User: The target is a DUF7662 domain-containing protein from an unclassified Paenibacillus.

Target sequence, possibly a single domain: MFKFENISRVLQLTDNNQATLKIEHLNELVKEIDPDGFPNSAYDKSWRTWWSNNKSSPKRQCHAWLSVGWQTDVSKSKQGEYITFIRE

Starting nanobody, numbered sequentially: EVQLVESGGGLVQPGGSLRLSCAASGYTSSISAMGWYRQAPGKGREFVAAIYRGPVTLYADSVKGRFTISRDNSKNTVYLQMNSLRAEDTAVYYCAADVNFRGTFDYWGQGTQVTVSS

Here is the predicted structure of the unmutated complex.
């Protein structure tokens, strides 16, 4: 099962084109599948890269939100606190 | 399967508050998210708020900052606290449930009327 699958399911439940979600809350969803939750790079100074929409690997976390038509917008996000997701 | 019953609707003046409740019964252990939708006369049903397993919450932009969704510790009852109500909030409010992390609301209550009028 994809570690980040529950992020996809949350984003599918809204009609909004923008969703700002607390990272600690998203971490609880990830922990239902993998108890280790998010890696340190989701929180540390590399967080913009970690939350990016780069599809360089099929196992990257971005497939969780890209597969359901959403993208992250790190310019509307805050390190260690919240991530903003957008879609058209 | 899952049954949902809303309560707490009523008539309130602009600027007022209401608290809606949604009680779930049946196979409630399968519920992965609960949410609220509303439908005004002559309009389609629109998303209001949702609460996913854990504390993940989502809000429509039109209600953000005014409405709060929460869940009791038994996890079978969801609340919508509605503050600073406006005439535009007048609608039938429906509770909905997603089961087994499907990402779709397949179960719906019968609705409770909220009327915001002077």
């Amino acid at each position: 099962m994809f570690k980040f699958e529950n992020i996809s399911r949350v984003l599918q439940l809204t009609d909004n084109n923008q969703a700002t979600l607390k990272i600690e809350h998203l971490n609880e969803l990830v922990k239902e599948i993998d108890p280790d939750g998010f890696p340190n790079s989701a929180y540390d100074k590399s967080w913009r890269t970690w939350w990016s929409n780069n599809k360089s690997s099929p196992k990257r976390q971005c497939h969780a939100w890209l597969s359901v038509g959403w993208q992250t917008d790190v310019s509307k996000s805050k390190q260690g606190e919240y991530i903003t997701f957008i879609r058209e | 399967e899952v049954q949902l019953v809303e309560s707490g609707g009523g008539l309130v003046q602009p600027g007022g508050s209401l608290r809606l409740s949604c009680a779930a019964s049946g196979y409630t252990s399968s519920i992965s998210a609960m949410g609220w939708y509303r439908q005004a006369p002559g309009k389609g049903r629109e998303f209001v708020a949702a609460i996913y397993r854990g504390p993940v919450t989502l809000y429509a932009d039109s209600v953000k900052g005014r409405f709060t969704i929460s869940r009791d510790n038994s996890k079978n009852t969801v609340y919508l606290q509605m503050n600073s109500l406006r005439a535009e909030d007048t609608a039938v409010y429906y509770c909905a449930a997603d089961v087994n992390f499907r990402g779709t609301f397949d179960y719906w209550g019968q609705g409770t009327q909220v009327t915001v009028s002077s």

All structures and changes in binding here are predictions, not measurements.

What does Ala33Met do in the binder's CDR1?

Advisor: The mutation is computed to be unfavorable. Ala33 only grazes the target's Leu13, and with methionine the binder has no reliable placement. There may be too little room for a long side chain, so the starting design remains the parent.

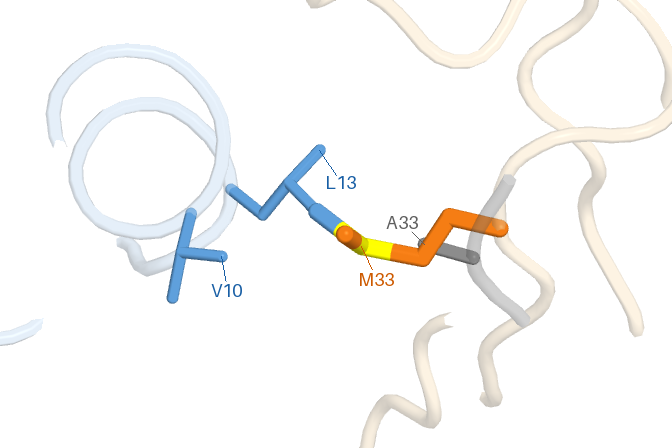
Ala33Met beside target Val10 and Leu13, with the old side chain gray, the new one orange and target residues blue. The close-ups each come from a single predicted structure, whose polar contacts are dashed; the text goes by what most predictions agree on, which may be fewer bonds.

User: What about Phe105Tyr in CDR3?

Advisor: The modelled interface improves, and this becomes the parent. Tyrosine keeps the ring's packing against target Leu13 and adds a hydrogen bond to that residue's backbone, which probably explains the gain. Meanwhile, the binder's Phe101 shifts from target Asn6 to Arg9.

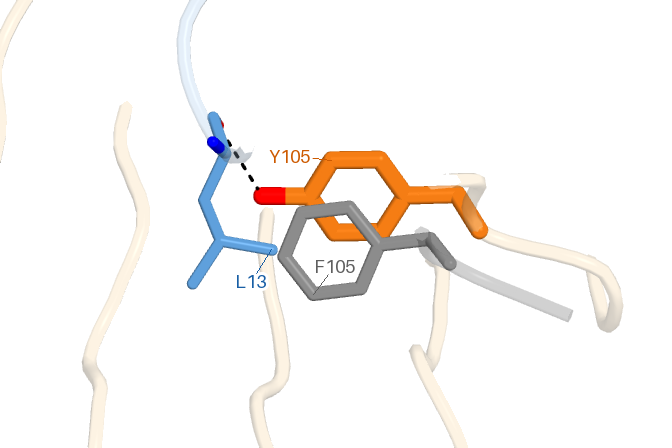
Phe105Tyr with target Leu13.

User: And Phe101Thr, in the same loop?

Advisor: The modelled interface is essentially unchanged, so the parent stays. Threonine rests against target Arg9 as phenylalanine does, and the binder's Arg53 gains packing with target Glu32. A large ring seems dispensable here.

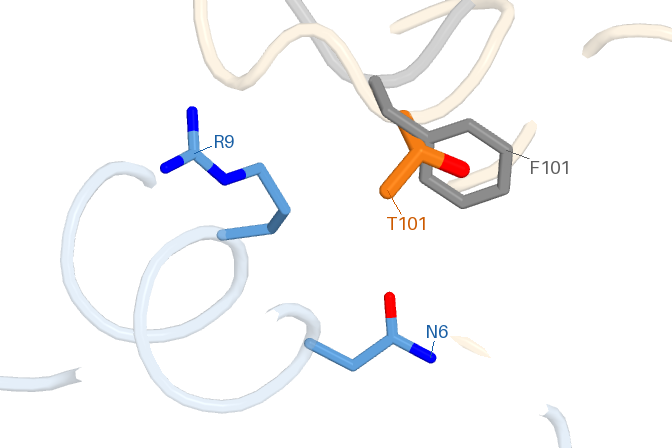
Phe101Thr with target Asn6 and Arg9.

User: How does Tyr105Arg fare?

Advisor: It is computed to be strongly unfavorable. Tyrosine both packs and hydrogen-bonds at target Leu13, whereas the arginine variant finds no convincing pose. A flexible, charged chain is probably a poor substitute for a ring beside leucine, so tyrosine stays.

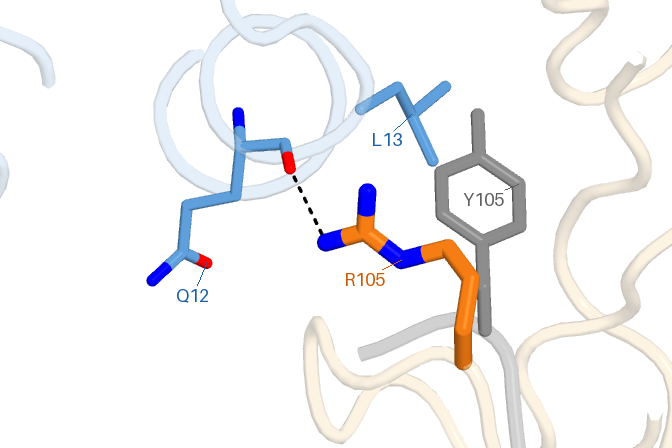
Tyr105Arg with target Gln12 and Leu13.

User: What happens with Leu58Asn in CDR2?

Advisor: The modelled interface deteriorates, and leucine is kept. It lies against the target's Leu13, Thr14 and Leu21, a largely nonpolar patch that a polar amide would likely cover poorly. With asparagine, the binder's position becomes uncertain.

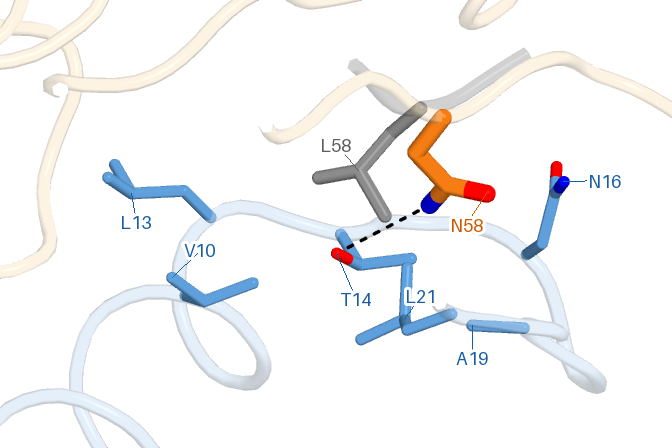
Leu58Asn with target Val10, Leu13, Thr14, Asn16, Ala19 and Leu21.

User: And Ala50Arg, at the start of CDR2?

Advisor: Here the modelled interface deteriorates sharply. Ala50 makes only glancing contact with target Leu13, and no dependable pose emerges with arginine. Bulk and charge may both be hard to accommodate there, and the parent keeps alanine.

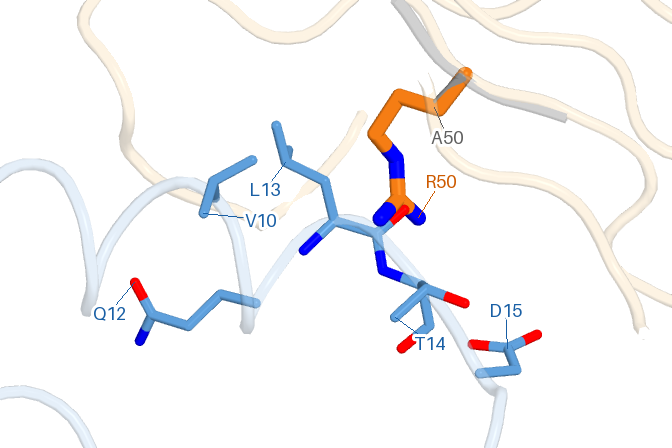
Ala50Arg laid onto the parent's pose, with target Val10, Gln12, Leu13, Thr14 and Asp15.

User: What does Pro55Gly do in CDR2?

Advisor: This step is computed to be very unfavorable and is dropped. Pro55 packs against target His25 and Glu28, and its backbone hydrogen-bonds to His25. Glycine leaves the pose unresolved, plausibly because it removes the packing surface and loosens the loop.

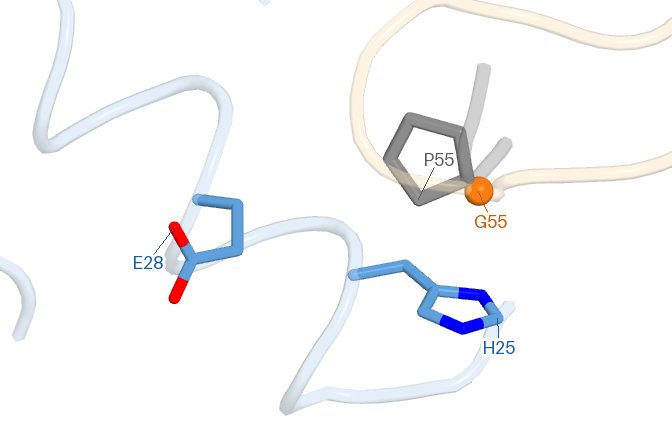
Pro55Gly with target His25 and Glu28.

User: Back in CDR1, what about Ala33Lys?

Advisor: The modelled interface deteriorates badly, so alanine stays. In this parent it packs against target Leu13, while lysine, like methionine, gives no trustworthy placement. Both results suggest a tight space, with lysine's charge perhaps an extra burden.

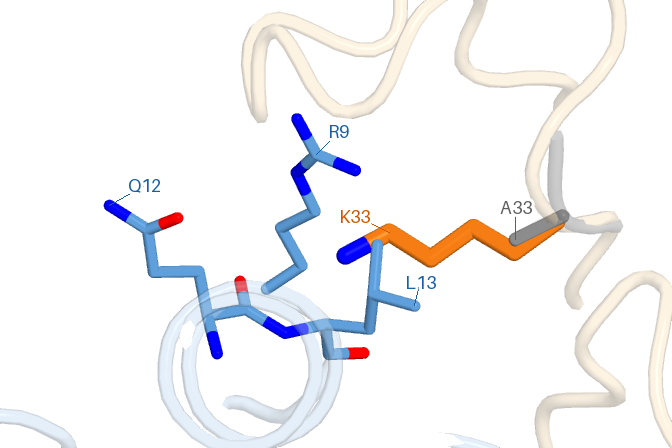
Ala33Lys laid onto the parent's pose, with target Arg9, Gln12 and Leu13.

User: How does Pro55Ile fare?

Advisor: The modelled interface improves greatly, making this the new parent. Isoleucine keeps the packing against target His25 and Glu28, although the backbone hydrogen bond goes, as does the contact between binder Phe101 and target Arg9. Taken with glycine, this suggests that nonpolar bulk against the helix matters more than that bond or proline's rigidity.

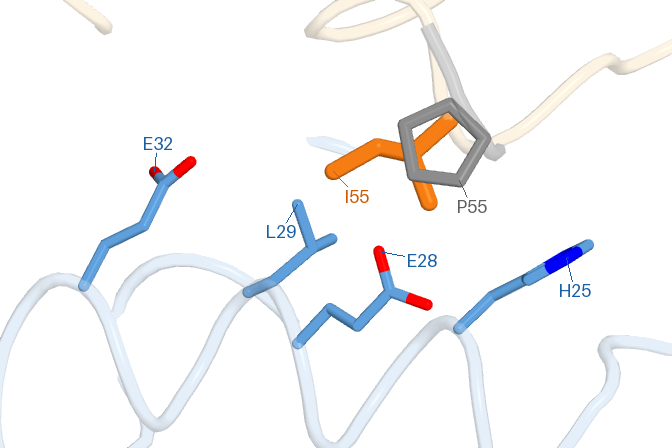
Pro55Ile with target His25, Glu28, Leu29 and Glu32.

User: What about Arg102Leu in CDR3?

Advisor: It is computed to be highly unfavorable, and arginine is retained. Arg102 merely brushes target Arg9 and Gln12, and leucine makes no lasting contact. The binder's Ala33 and Phe101 even gain packing on target Leu13 and Arg9, respectively, so the contacts do not explain the loss.

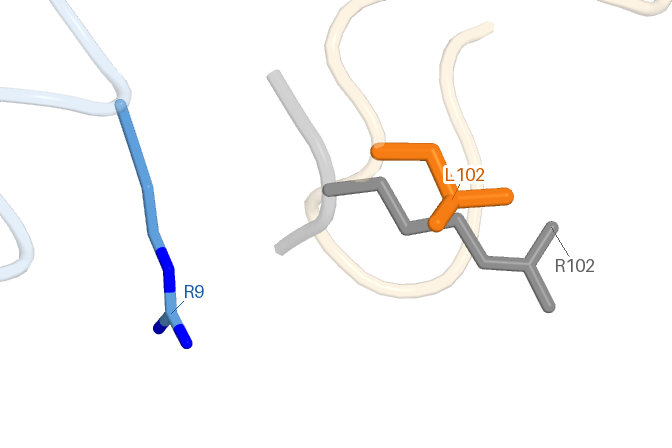
Arg102Leu with target Arg9.

User: And Arg53Val in CDR2?

Advisor: The modelled interface deteriorates markedly, leaving the parent in place. Arg53 packs against target Leu29 and forms a salt bridge with Glu32. With valine, the binder adopts a different pose in which this position meets target Leu13. The short, branched side chain may be unable to reach the original partners.

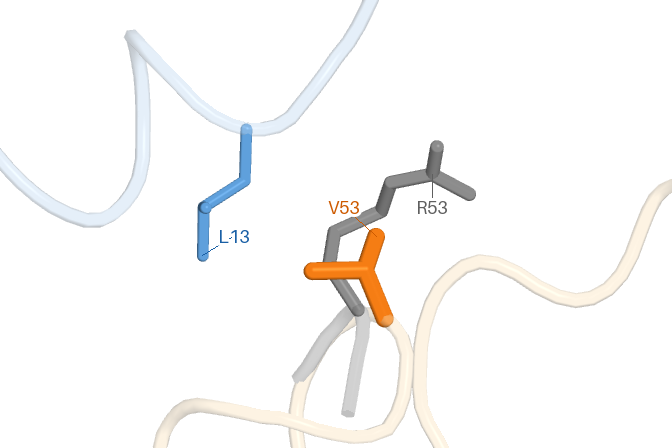
Arg53Val with target Leu13, with the old binder laid onto the new pose.

User: What does Tyr59Lys do, at the end of CDR2?

Advisor: The mutation is computed to be unfavorable and is not carried forward. Either residue hydrogen-bonds through its backbone to target Asn16, and binder Phe101 regains contact with target Arg9. These contacts leave the decline unexplained.

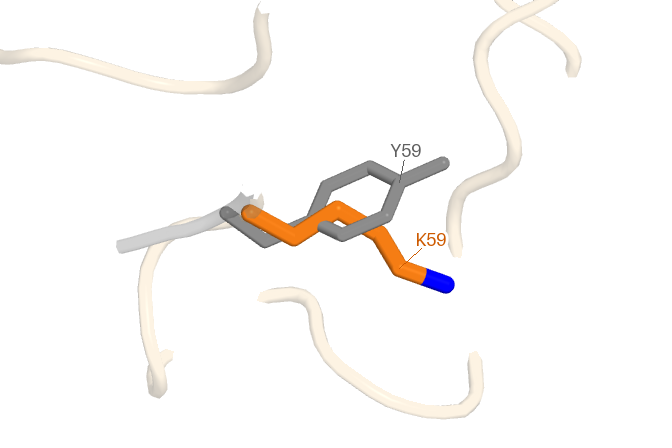
Close-up of Tyr59Lys, with no target residue near enough to be drawn.

User: What if Tyr52Phe in CDR2 and Thr104Gly in CDR3 come together?

Advisor: The pair is computed to be favorable, and both enter the parent. Phe52 gives up tyrosine's hydrogen bond to target Asn6 but packs against it, still touching Arg9, Val10, Leu13 and Leu29. That largely nonpolar surface should suit a plain ring. Thr104 only skims target Leu13, and glycine has no stable contact.

Elsewhere, binder Ala33, Arg53 and Phe101 gain packing, while binder Val56 and Leu58 lose some. Neither mutation is tested alone, so the credit cannot be divided.

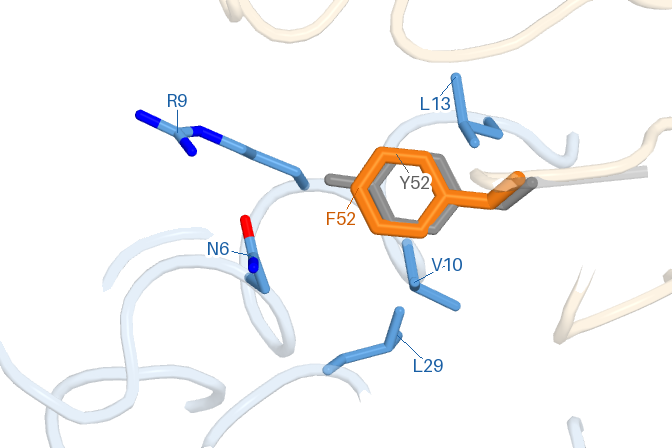
Tyr52Phe with target Asn6, Arg9, Val10, Leu13 and Leu29.

User: How about Gly54Val in CDR2?

Advisor: It is computed to be about neutral, so glycine stays. Neither residue touches the target consistently, and the loss of packing between binder Arg53 and target Leu29 has little apparent cost.

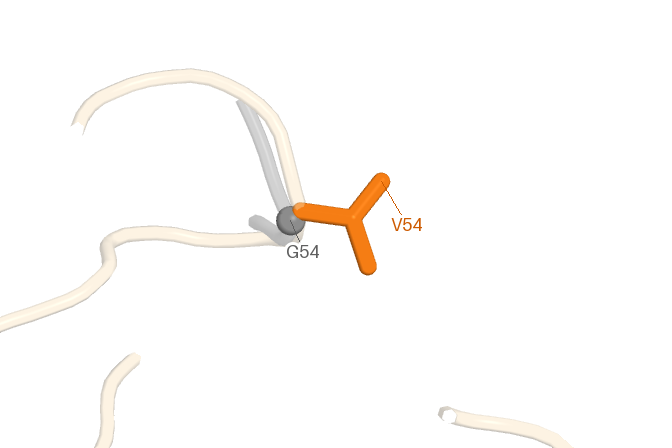
Close-up of Gly54Val, with no target residue near enough to be drawn.

User: And Arg53Met?

Advisor: The modelled interface improves, and methionine joins the parent. It packs against target Leu29 and Glu32 as arginine does, without the salt bridge. Binder Val56 also gains contact with target Val10 and His25, and binder Leu58 with target Leu13. Set beside valine, this suggests that the position needs reach more than charge.

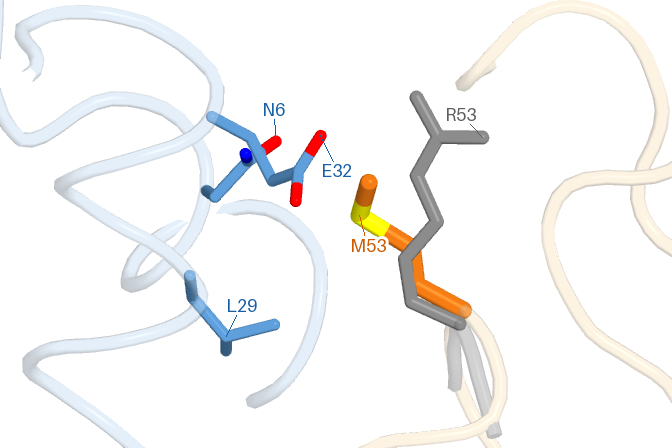
Arg53Met with target Asn6, Leu29 and Glu32.

User: What does Phe101His do?

Advisor: This step is computed to be favorable and is kept. Histidine packs against target Arg9, as phenylalanine and threonine do, so the gain may arise elsewhere. Binder Ser32 now hydrogen-bonds to target Arg9, framework Tyr37 hydrogen-bonds to target Asp15, and binder Met53 reaches target Asn6. In exchange, binder Val56 leaves target His25, and binder Leu58 and Asp98 leave target Leu13.

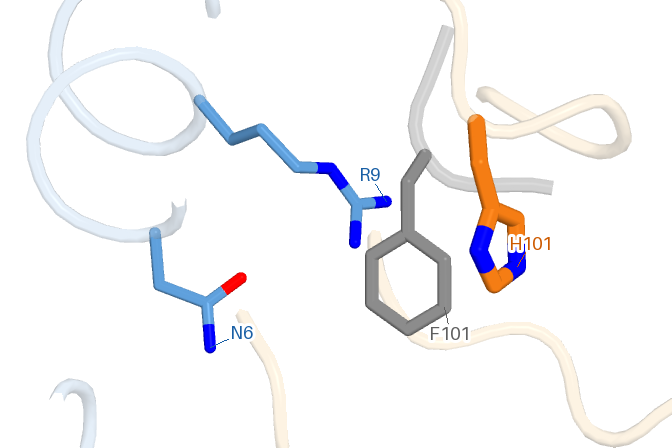
Phe101His with target Asn6 and Arg9.

User: Which design is best overall, and what does this target want from a binder?

Advisor: The best carries Tyr52Phe, Arg53Met, Pro55Ile, Phe101His, Thr104Gly and Phe105Tyr. Its modelled interface is greatly improved over the start and is predicted with confidence.

Final sequence: EVQLVESGGGLVQPGGSLRLSCAASGYTSSISAMGWYRQAPGKGREFVAAIFMGIVTLYADSVKGRFTISRDNSKNTVYLQMNSLRAEDTAVYYCAADVNHRGGYDYWGQGTQVTVSS

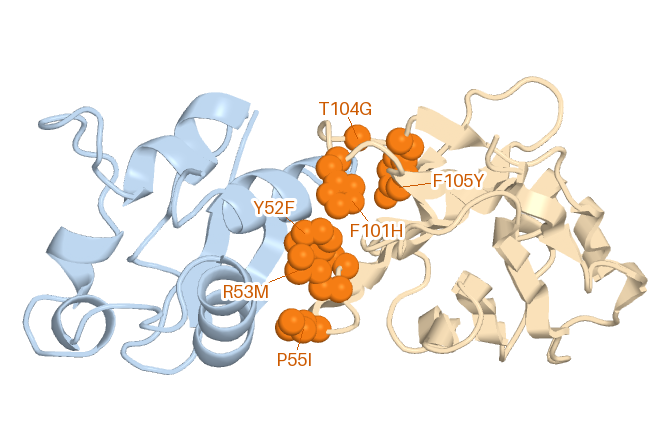
The whole final complex, with the target pale blue, the binder pale orange and side chains that differ from the start as orange spheres.

The predictions favor nonpolar CDR2 side chains against the target's helices. Binder Phe52 spans target Asn6, Arg9, Val10, Leu13 and Leu29, and binder Val56 covers Val10 and Leu29. Position 53 does best with a long, uncharged chain reaching target Leu29 and Glu32, and position 55 with nonpolar bulk against target His25, Glu28 and Leu29.

Around target Leu13, they favor small alanines at binder positions 33 and 50, and a tyrosine at 105 that both packs and bonds to the backbone. Target Arg9 has polar partners in the binder: a hydrogen bond from Ser32, a salt bridge from Asp98 and packing from His101. The target loop from Thr14 to Asn16 is held by binder Tyr37, Phe47, Leu58 and the backbone of Tyr59.

The predictions argue against long or charged residues at binder positions 33 and 50, valine at 53, glycine at 55, asparagine at 58 and arginine at 105. They also favor leaving the binder's Tyr59 and Arg102 in place, even though those side chains make little direct contact with the target.